# Design review: a minibinder against heat shock protein HspQ

The starting design was a 72-residue minibinder modelled against heat shock protein HspQ from Verrucomicrobiota.

Target sequence: MTLRFEPGDLVHHRLYGYRGVVVSHDPYCMAGETWYQSNKTQPVKEQPWYHVLVHDSGGLSTYVAQSNLEPDESGVPINHPRIGCYFAAFKDGRYILNDHHSGSCSI

Starting binder sequence: SREERALRNFVRLLARIARNLLPGEGSKGGGFREKVAQIARRFMIEAGIDPAKMSRRAFQSLIDRTMEVLRQ

The predicted pose of the binder on its target:
């Protein structure tokens, strides 16, 4: 399936309603089978899956199938303690990636 | 403490999720709390938090706090 989102894109969860920002993606579900079987919604594995920093969560991230995400067009920045680890700026409703590898500032 | 702030933020997030999925606040009887608990379990899995590894006392306390926020 074609990627709908890139790192820096604002999204919201179609069902849960929370907002967030995409930091990475996989071409299909890369999570372990135990995790996937525990997921009651069990979205199709053979689609893009995204790591998302969750707005106003105190530092949570989620791993979400493309089918559960919608574009967030609010233009409002994400409140998350790890934003600076991944992004250098917020412009025109999206975040701009750092020039560095994002993992280098995660701690 | 940072742990207390993180818990408070998480409780508020769960309450927002529950409001989004359970419109119509007239159904706050005994079944409503169980619906909130099921929503919390499903979201926690997506967030990488295994609810089965949380003690029953800690989970029920989390839901109690979420219910307090929802009553506001």
């Amino acid at each position: 399936m074609t990627l709908r989102f890139e790192p820096g894109d604002l999204v919201h969860h179609r069902l849960y309603g929370y907002r967030g920002v995409v930091v990475s993606h996989d071409p299909y579900c890369m999570a372990g089978e135990t995790w996937y079987q525990s997921n009651k919604t069990q979205p199709v594995k053979e689609q893009p899956w995204y790591h998302v920093l969750v707005h106003d969560s105190g530092g949570l991230s989620t791993y979400v199938a493309q089918s559960n995400l919608e574009p967030d067009e609010s233009g409002v920045p994400i409140n998350h303690p790890r934003i600076g680890c991944y992004f250098a700026a917020f412009k025109d409703g999206r975040y701009i990636l750092n020039d560095h590898h994002s993992g280098s500032c995660s701690i | 403490s940072r742990e207390e702030r993180a818990l408070r933020n998480f409780v508020r997030l769960l309450a927002r999720i529950a409001r989004n999925l359970l419109p119509g606040e007239g159904s706050k009887g005994g079944g409503f709390r169980e619906k909130v608990a099921q929503i919390a379990r499903r979201f926690m899995i997506e967030a990488g938090i295994d609810p089965a590894k949380m003690s029953r006392r800690a989970f029920q306390s989390l839901i109690d706090r979420t219910m307090e926020v929802l009553r506001q």

All structures and binding effects described here were computed rather than measured.

The binder rested on the target through two helices. On helix 1, N9 lay against target G58, F10 against target L60, and L13 against target V54 and S57, while R16 hydrogen-bonded to the backbone of target D56. Further along, binder I17, N20 and L21 gathered around the target loop carrying L15 and Y16.

On helix 2, F43 sat among target Y16, Y18, L60 and T62, with E46 also against target Y16 and R42 against target K40. Binder I45 touched target S38 and hydrogen-bonded through its backbone to target W35. In the following loop, binder I49 met target L60.

Each variant carried one swap in the binder and was compared with the template, meaning the best design up to that point.

## F10I

Our model suggested that F10I made little difference to recognition of the target. The phenylalanine on helix 1 had rested against target L60, which the smaller isoleucine only grazed, and binder R16 lost its hydrogen bond to the target D56 backbone. Full ring contact at position 10 therefore seemed dispensable. The starting design remained the template.

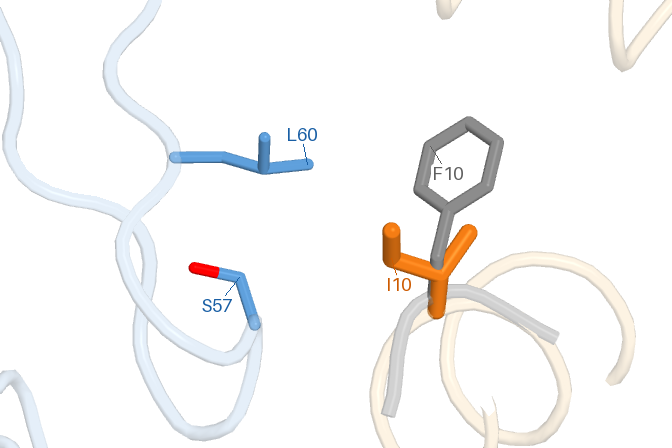
F10I near target S57 and L60, with the old side chain in gray, the new one in orange and target residues in blue. Dashes in these pictures mark polar contacts in a single prediction; the text counts only contacts that most of the models share.

## I45R

For the I45R variant, predicted binding was about the same as the template's. This helix 2 position kept its hydrogen bond to target W35, which uses the binder's main chain and so needs no particular side chain. Its contact with target S38 disappeared, as did binder N9's contact with target G58 and binder R16's bond to target D56, without evident cost. The swap was not kept.

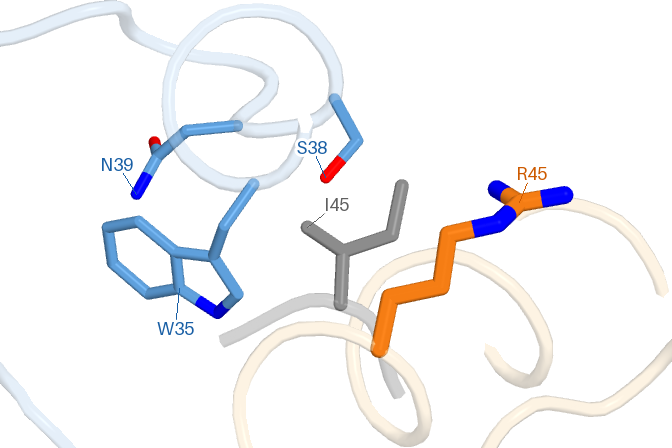
I45R with target W35, S38 and N39.

## F43Y

Adopting F43Y would have left the template the far better binder, by prediction. The phenylalanine on helix 2 had been surrounded by target Y16, Y18, L60 and T62, whereas the variant could not be placed reliably on the target. Tyrosine adds only a hydroxyl, so this largely nonpolar site probably lacked either the room or a hydrogen-bond partner for it. F43 stayed.

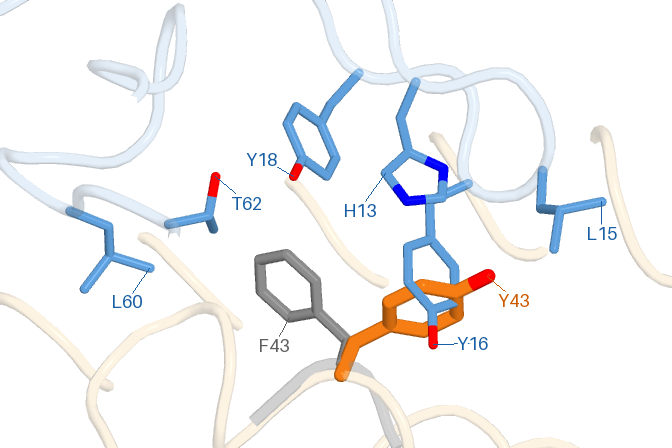
F43Y overlaid on the template's pose, with target H13, L15, Y16, Y18, L60 and T62.

## E46I

E46I was expected to weaken the complex greatly. The glutamate on helix 2 had lain against target Y16, and with isoleucine no dependable binding arrangement emerged. A branched hydrocarbon can offer packing but none of a carboxylate's polar interactions, which suggested that nonpolar contact alone was not enough here. The swap was dropped.

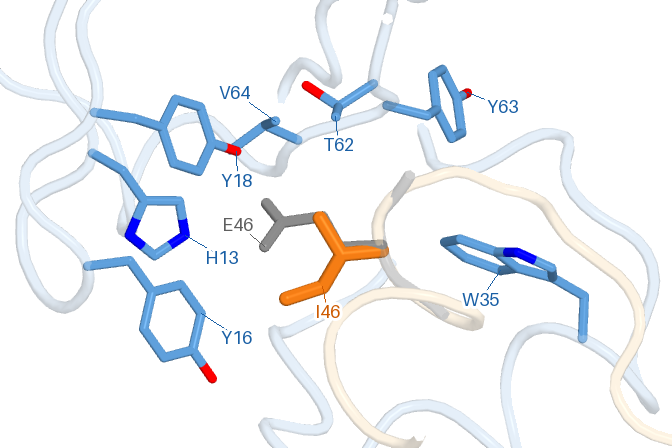
E46I among target H13, Y16, Y18, W35, T62, Y63 and V64.

## R16A

Introducing R16A sharply lowered the binder's predicted affinity. Alanine removed the long helix 1 side chain that had reached the backbone of target D56, and the binder's position became uncertain. That hydrogen bond alone did not explain the result, since F10I and I45R had both lost it harmlessly. The arginine's charge or reach may have mattered more broadly, and it was retained.

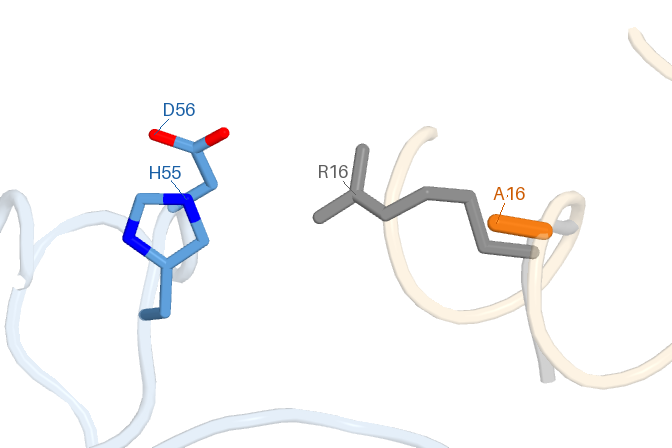
R16A overlaid on the template's pose, with target H55 and D56.

## E46K

E46K was flagged for a large predicted loss of affinity. It put a positive charge where the glutamate had met target Y16, and the model found no convincing fit. Lysine still has a flexible hydrocarbon stem to lay against a ring, so the reversed charge or extra length was the likelier problem. The template was unchanged.

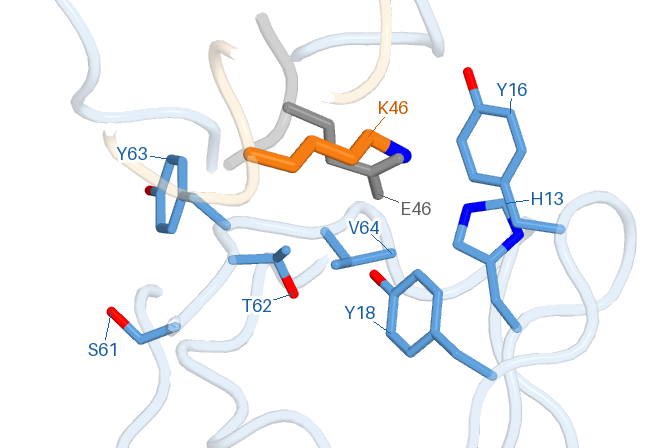
E46K overlaid on the template's pose, with target H13, Y16, Y18, S61, T62, Y63 and V64.

## N9Q

The model suggested that N9Q greatly enhanced recognition of the target. The asparagine on helix 1 had touched only target G58. Glutamine, longer by one methylene, lay along target D56, S57 and G58 and hydrogen-bonded to the G58 backbone. The added reach apparently let the same amide group engage the loop's main chain, which a glycine leaves accessible.

Binder L13 lost contact with target V54 and binder R16 lost its bond to target D56, but the gains seemed to outweigh this. The N9Q variant became the template.

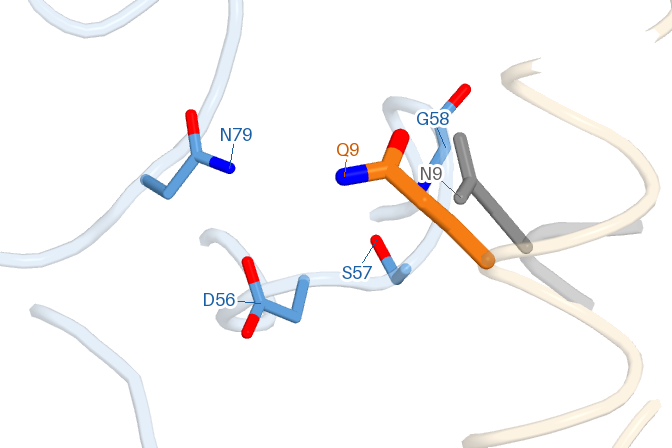
N9Q with target D56, S57, G58 and N79.

## E46W

For the E46W variant, the interface was predicted to bind far worse. In the new template, binder E46 both lay against target Y16 and hydrogen-bonded to it. Tryptophan yielded no trustworthy bound structure, plausibly because its bulky ring could neither fit the same space nor accept hydrogen bonds as the carboxylate did. E46 stayed.

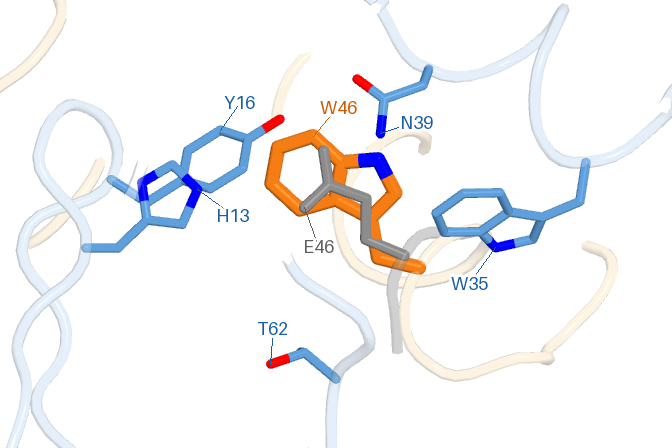
E46W overlaid on the template's pose, with target H13, Y16, W35, N39 and T62.

## A47D

Had A47D gone ahead, the template would have been much the stronger predicted binder. The alanine on helix 2 only brushed target L60, S61 and T62, yet with aspartate the model could not settle on a placement. A larger, charged group may have crowded this stretch of the target or been shielded from water without a partner. Light contact was thus a poor guide to tolerance, and the swap was discarded.

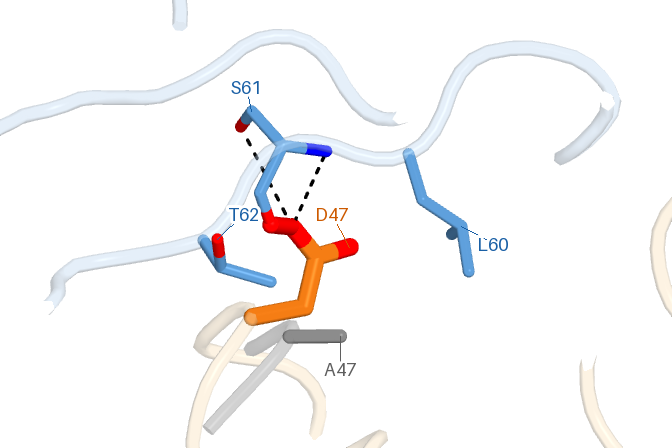
A47D beside target L60, S61 and T62.

## F10Y

F10Y was expected to weaken the complex. Tyrosine rested on target L60 as phenylalanine had, so the contacts did not account for the decline. Since isoleucine had been tolerated in the starting design, this helix 1 position may have preferred a wholly nonpolar side chain to one bearing a hydroxyl. F10 was retained.

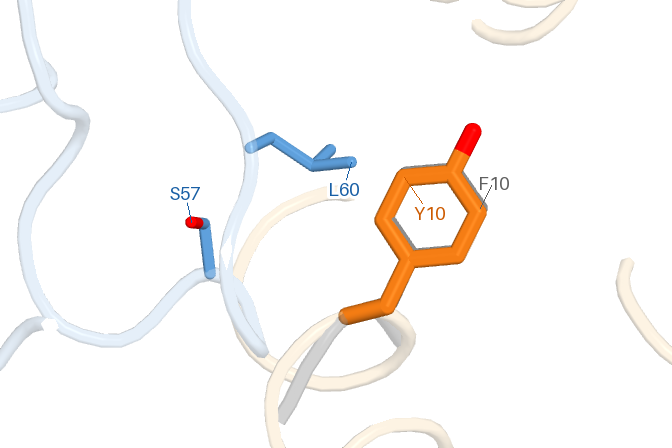
F10Y near target S57 and L60.

## L21W

Introducing L21W lowered computed affinity by a wide margin. Like the leucine on helix 1, tryptophan lay against target L15 and Y16. Elsewhere, binder L13 regained target V54, while binder A6 lost the contact it made with target G58 in the template. These distant changes hinted that the larger ring had shifted the seating of the helix. The swap was not carried forward.

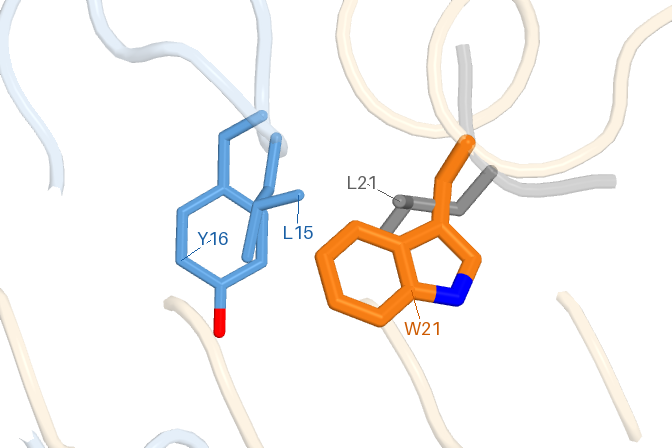
L21W with target L15 and Y16.

## L21K

L21K drew a flag for a steep fall in predicted affinity. Lysine kept the leucine's contact with target Y16 but not with target L15. Binder F43 also came away from target Y16, although binder L13 again reached target V54. A charged tip probably suited this nonpolar patch poorly and loosened the neighboring packing. L21 stayed.

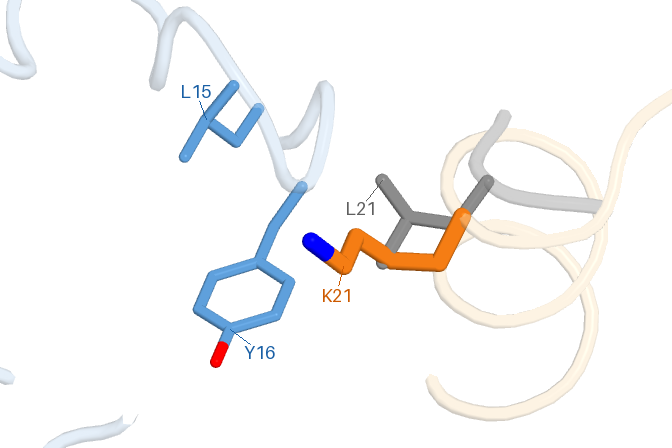
L21K with target L15 and Y16.

## E46R

Our model suggested that E46R severely hindered recognition. The glutamate had packed and hydrogen-bonded with target Y16, while the arginine variant had no reliable placement. With isoleucine, lysine and tryptophan faring similarly, the simplest inference was that the site depended on the glutamate's particular size and acidic head. The template stood.

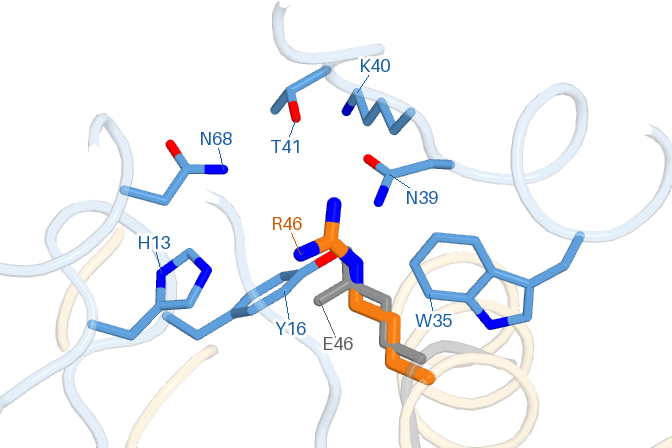
E46R overlaid on the template's pose, with target H13, Y16, W35, N39, K40, T41 and N68.

## L21P

For the L21P variant, modelled binding was far worse. Where leucine had covered target L15 and Y16, proline made no lasting contact, and binder N20 lost its hold on target Y16 too. Proline is short and lacks the backbone NH used in helical hydrogen bonds, so it may have both removed packing and distorted this end of helix 1. The swap was set aside.

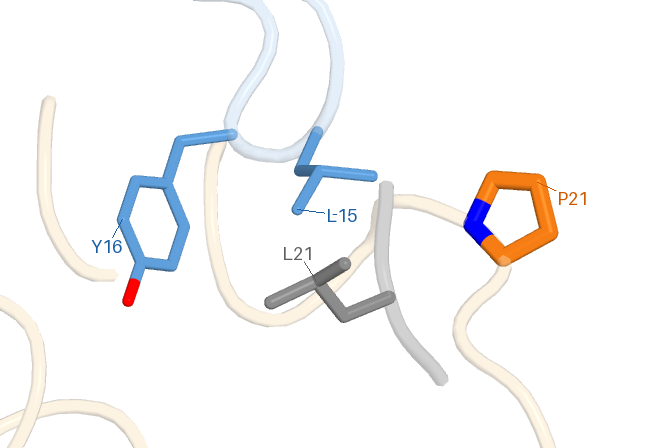
L21P with target L15 and Y16.

## N20R

With N20R in place, the variant was predicted to outperform the template as a binder. In the template, this helix 1 asparagine simply rested against target Y16. Arginine kept that contact, extended to target G17 and hydrogen-bonded to the backbones of target R14 and L15.

Its long stem and hydrogen-bond-donating tip seemed well suited to lying across the loop and reaching its carbonyls. Binder Q9 lost its contact with target D56 along the way. N9Q+N20R became the template.

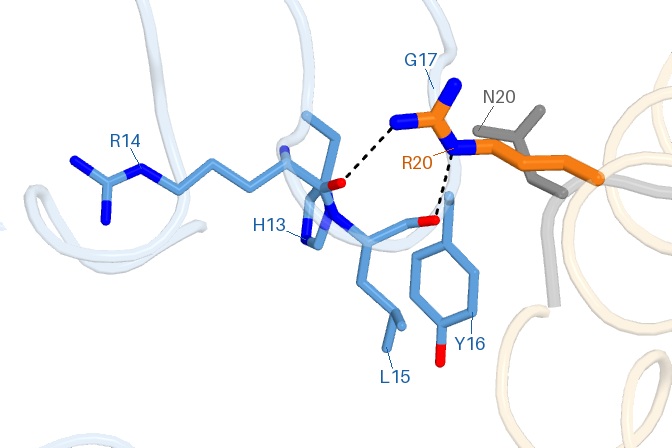
N20R along target H13, R14, L15, Y16 and G17.

## R42D

R42D was expected to strengthen the complex. Both the old and new side chains on helix 2 lay against target K40, so the contact partner did not change. Charge offered a likely explanation: arginine had set a positive group beside the lysine, and aspartate could turn that repulsion into attraction, although no salt bridge was identified. N9Q+N20R+R42D became the template.

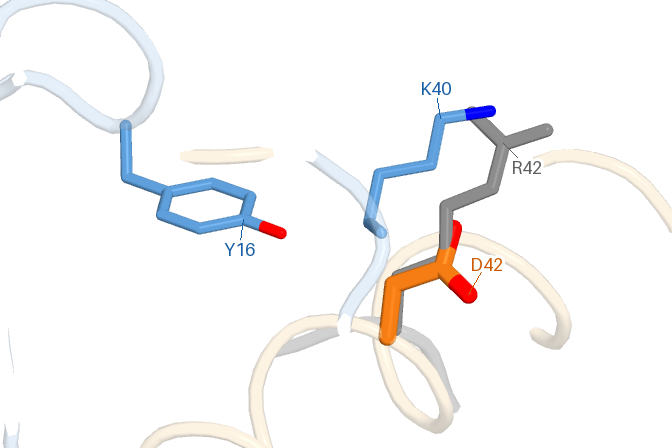
R42D with target Y16 and K40.

## I45R revisited

Introducing I45R into this template left predicted affinity about level. This time arginine preserved both the contact with target S38 and the main-chain bond to target W35. Binder E46 also gained hydrogen bonds to target Y16 and the target K40 backbone, which this template lacked. The added bonds brought no clear benefit, and I45 was retained.

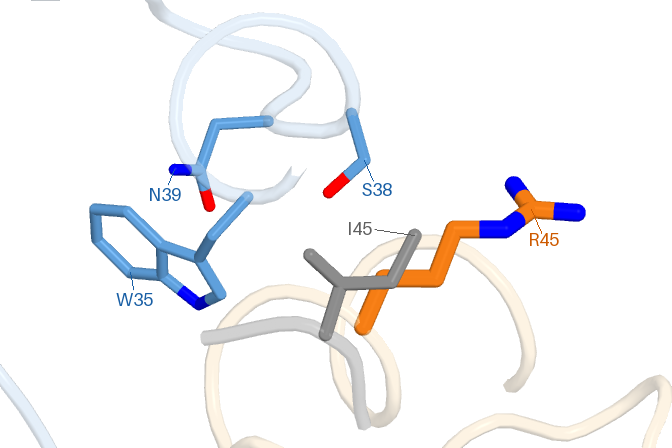
I45R beside target W35, S38 and N39.

## The resulting design

The best design was N9Q+N20R+R42D, predicted to bind far better than the start and modelled with a confident interface.

Final binder sequence: SREERALRQFVRLLARIARRLLPGEGSKGGGFREKVAQIARDFMIEAGIDPAKMSRRAFQSLIDRTMEVLRQ

Helix 1 engaged target backbone through Q9 at one loop and R20 at another. On helix 2, D42 met target K40 and F43 lay against target Y16, Y18 and L60. Binder E46 rested on target Y16, hydrogen-bonded to target H13 and formed a backbone-to-backbone bond with target Y63.

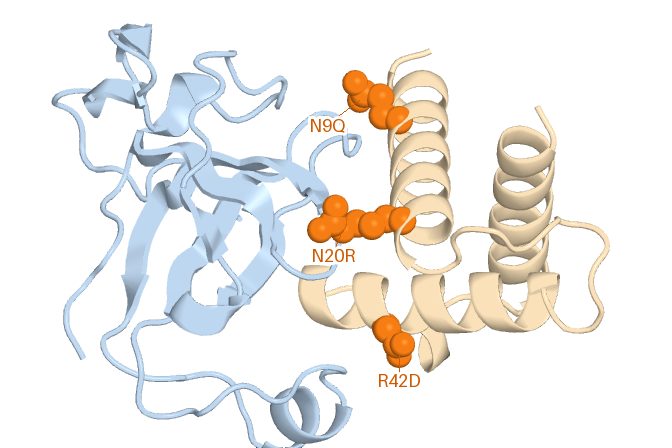
The whole final complex, with the target in pale blue, the binder in pale orange and side chains that differ from the start as orange spheres.

## What HspQ wants from a binder

The predictions favored nonpolar cover for target L15, Y16, Y18 and L60, supplied by binder F10, I17, L21, F43 and I49. Position 43 called for phenylalanine over tyrosine, and position 21 for leucine over a bulky ring, a charge or proline. Position 10 accepted phenylalanine or isoleucine but did worse with tyrosine. I17 and I49 were never varied.

Around that core, the predictions favored polar side chains long enough to reach loop backbone: glutamine at binder position 9 for target G58, and arginine at 20 for target R14 and L15. They also preferred aspartate at 42, facing target K40, and glutamate at 46, near target H13 and Y16. Position 45, which bonded through its main chain, took isoleucine or arginine about equally well.

Beyond disturbing the core, the swaps to avoid on these predictions were replacing binder E46 with a hydrophobic or basic residue, putting aspartate in place of the small A47, and trimming R16 to alanine, though that last swap was tested only in the starting design.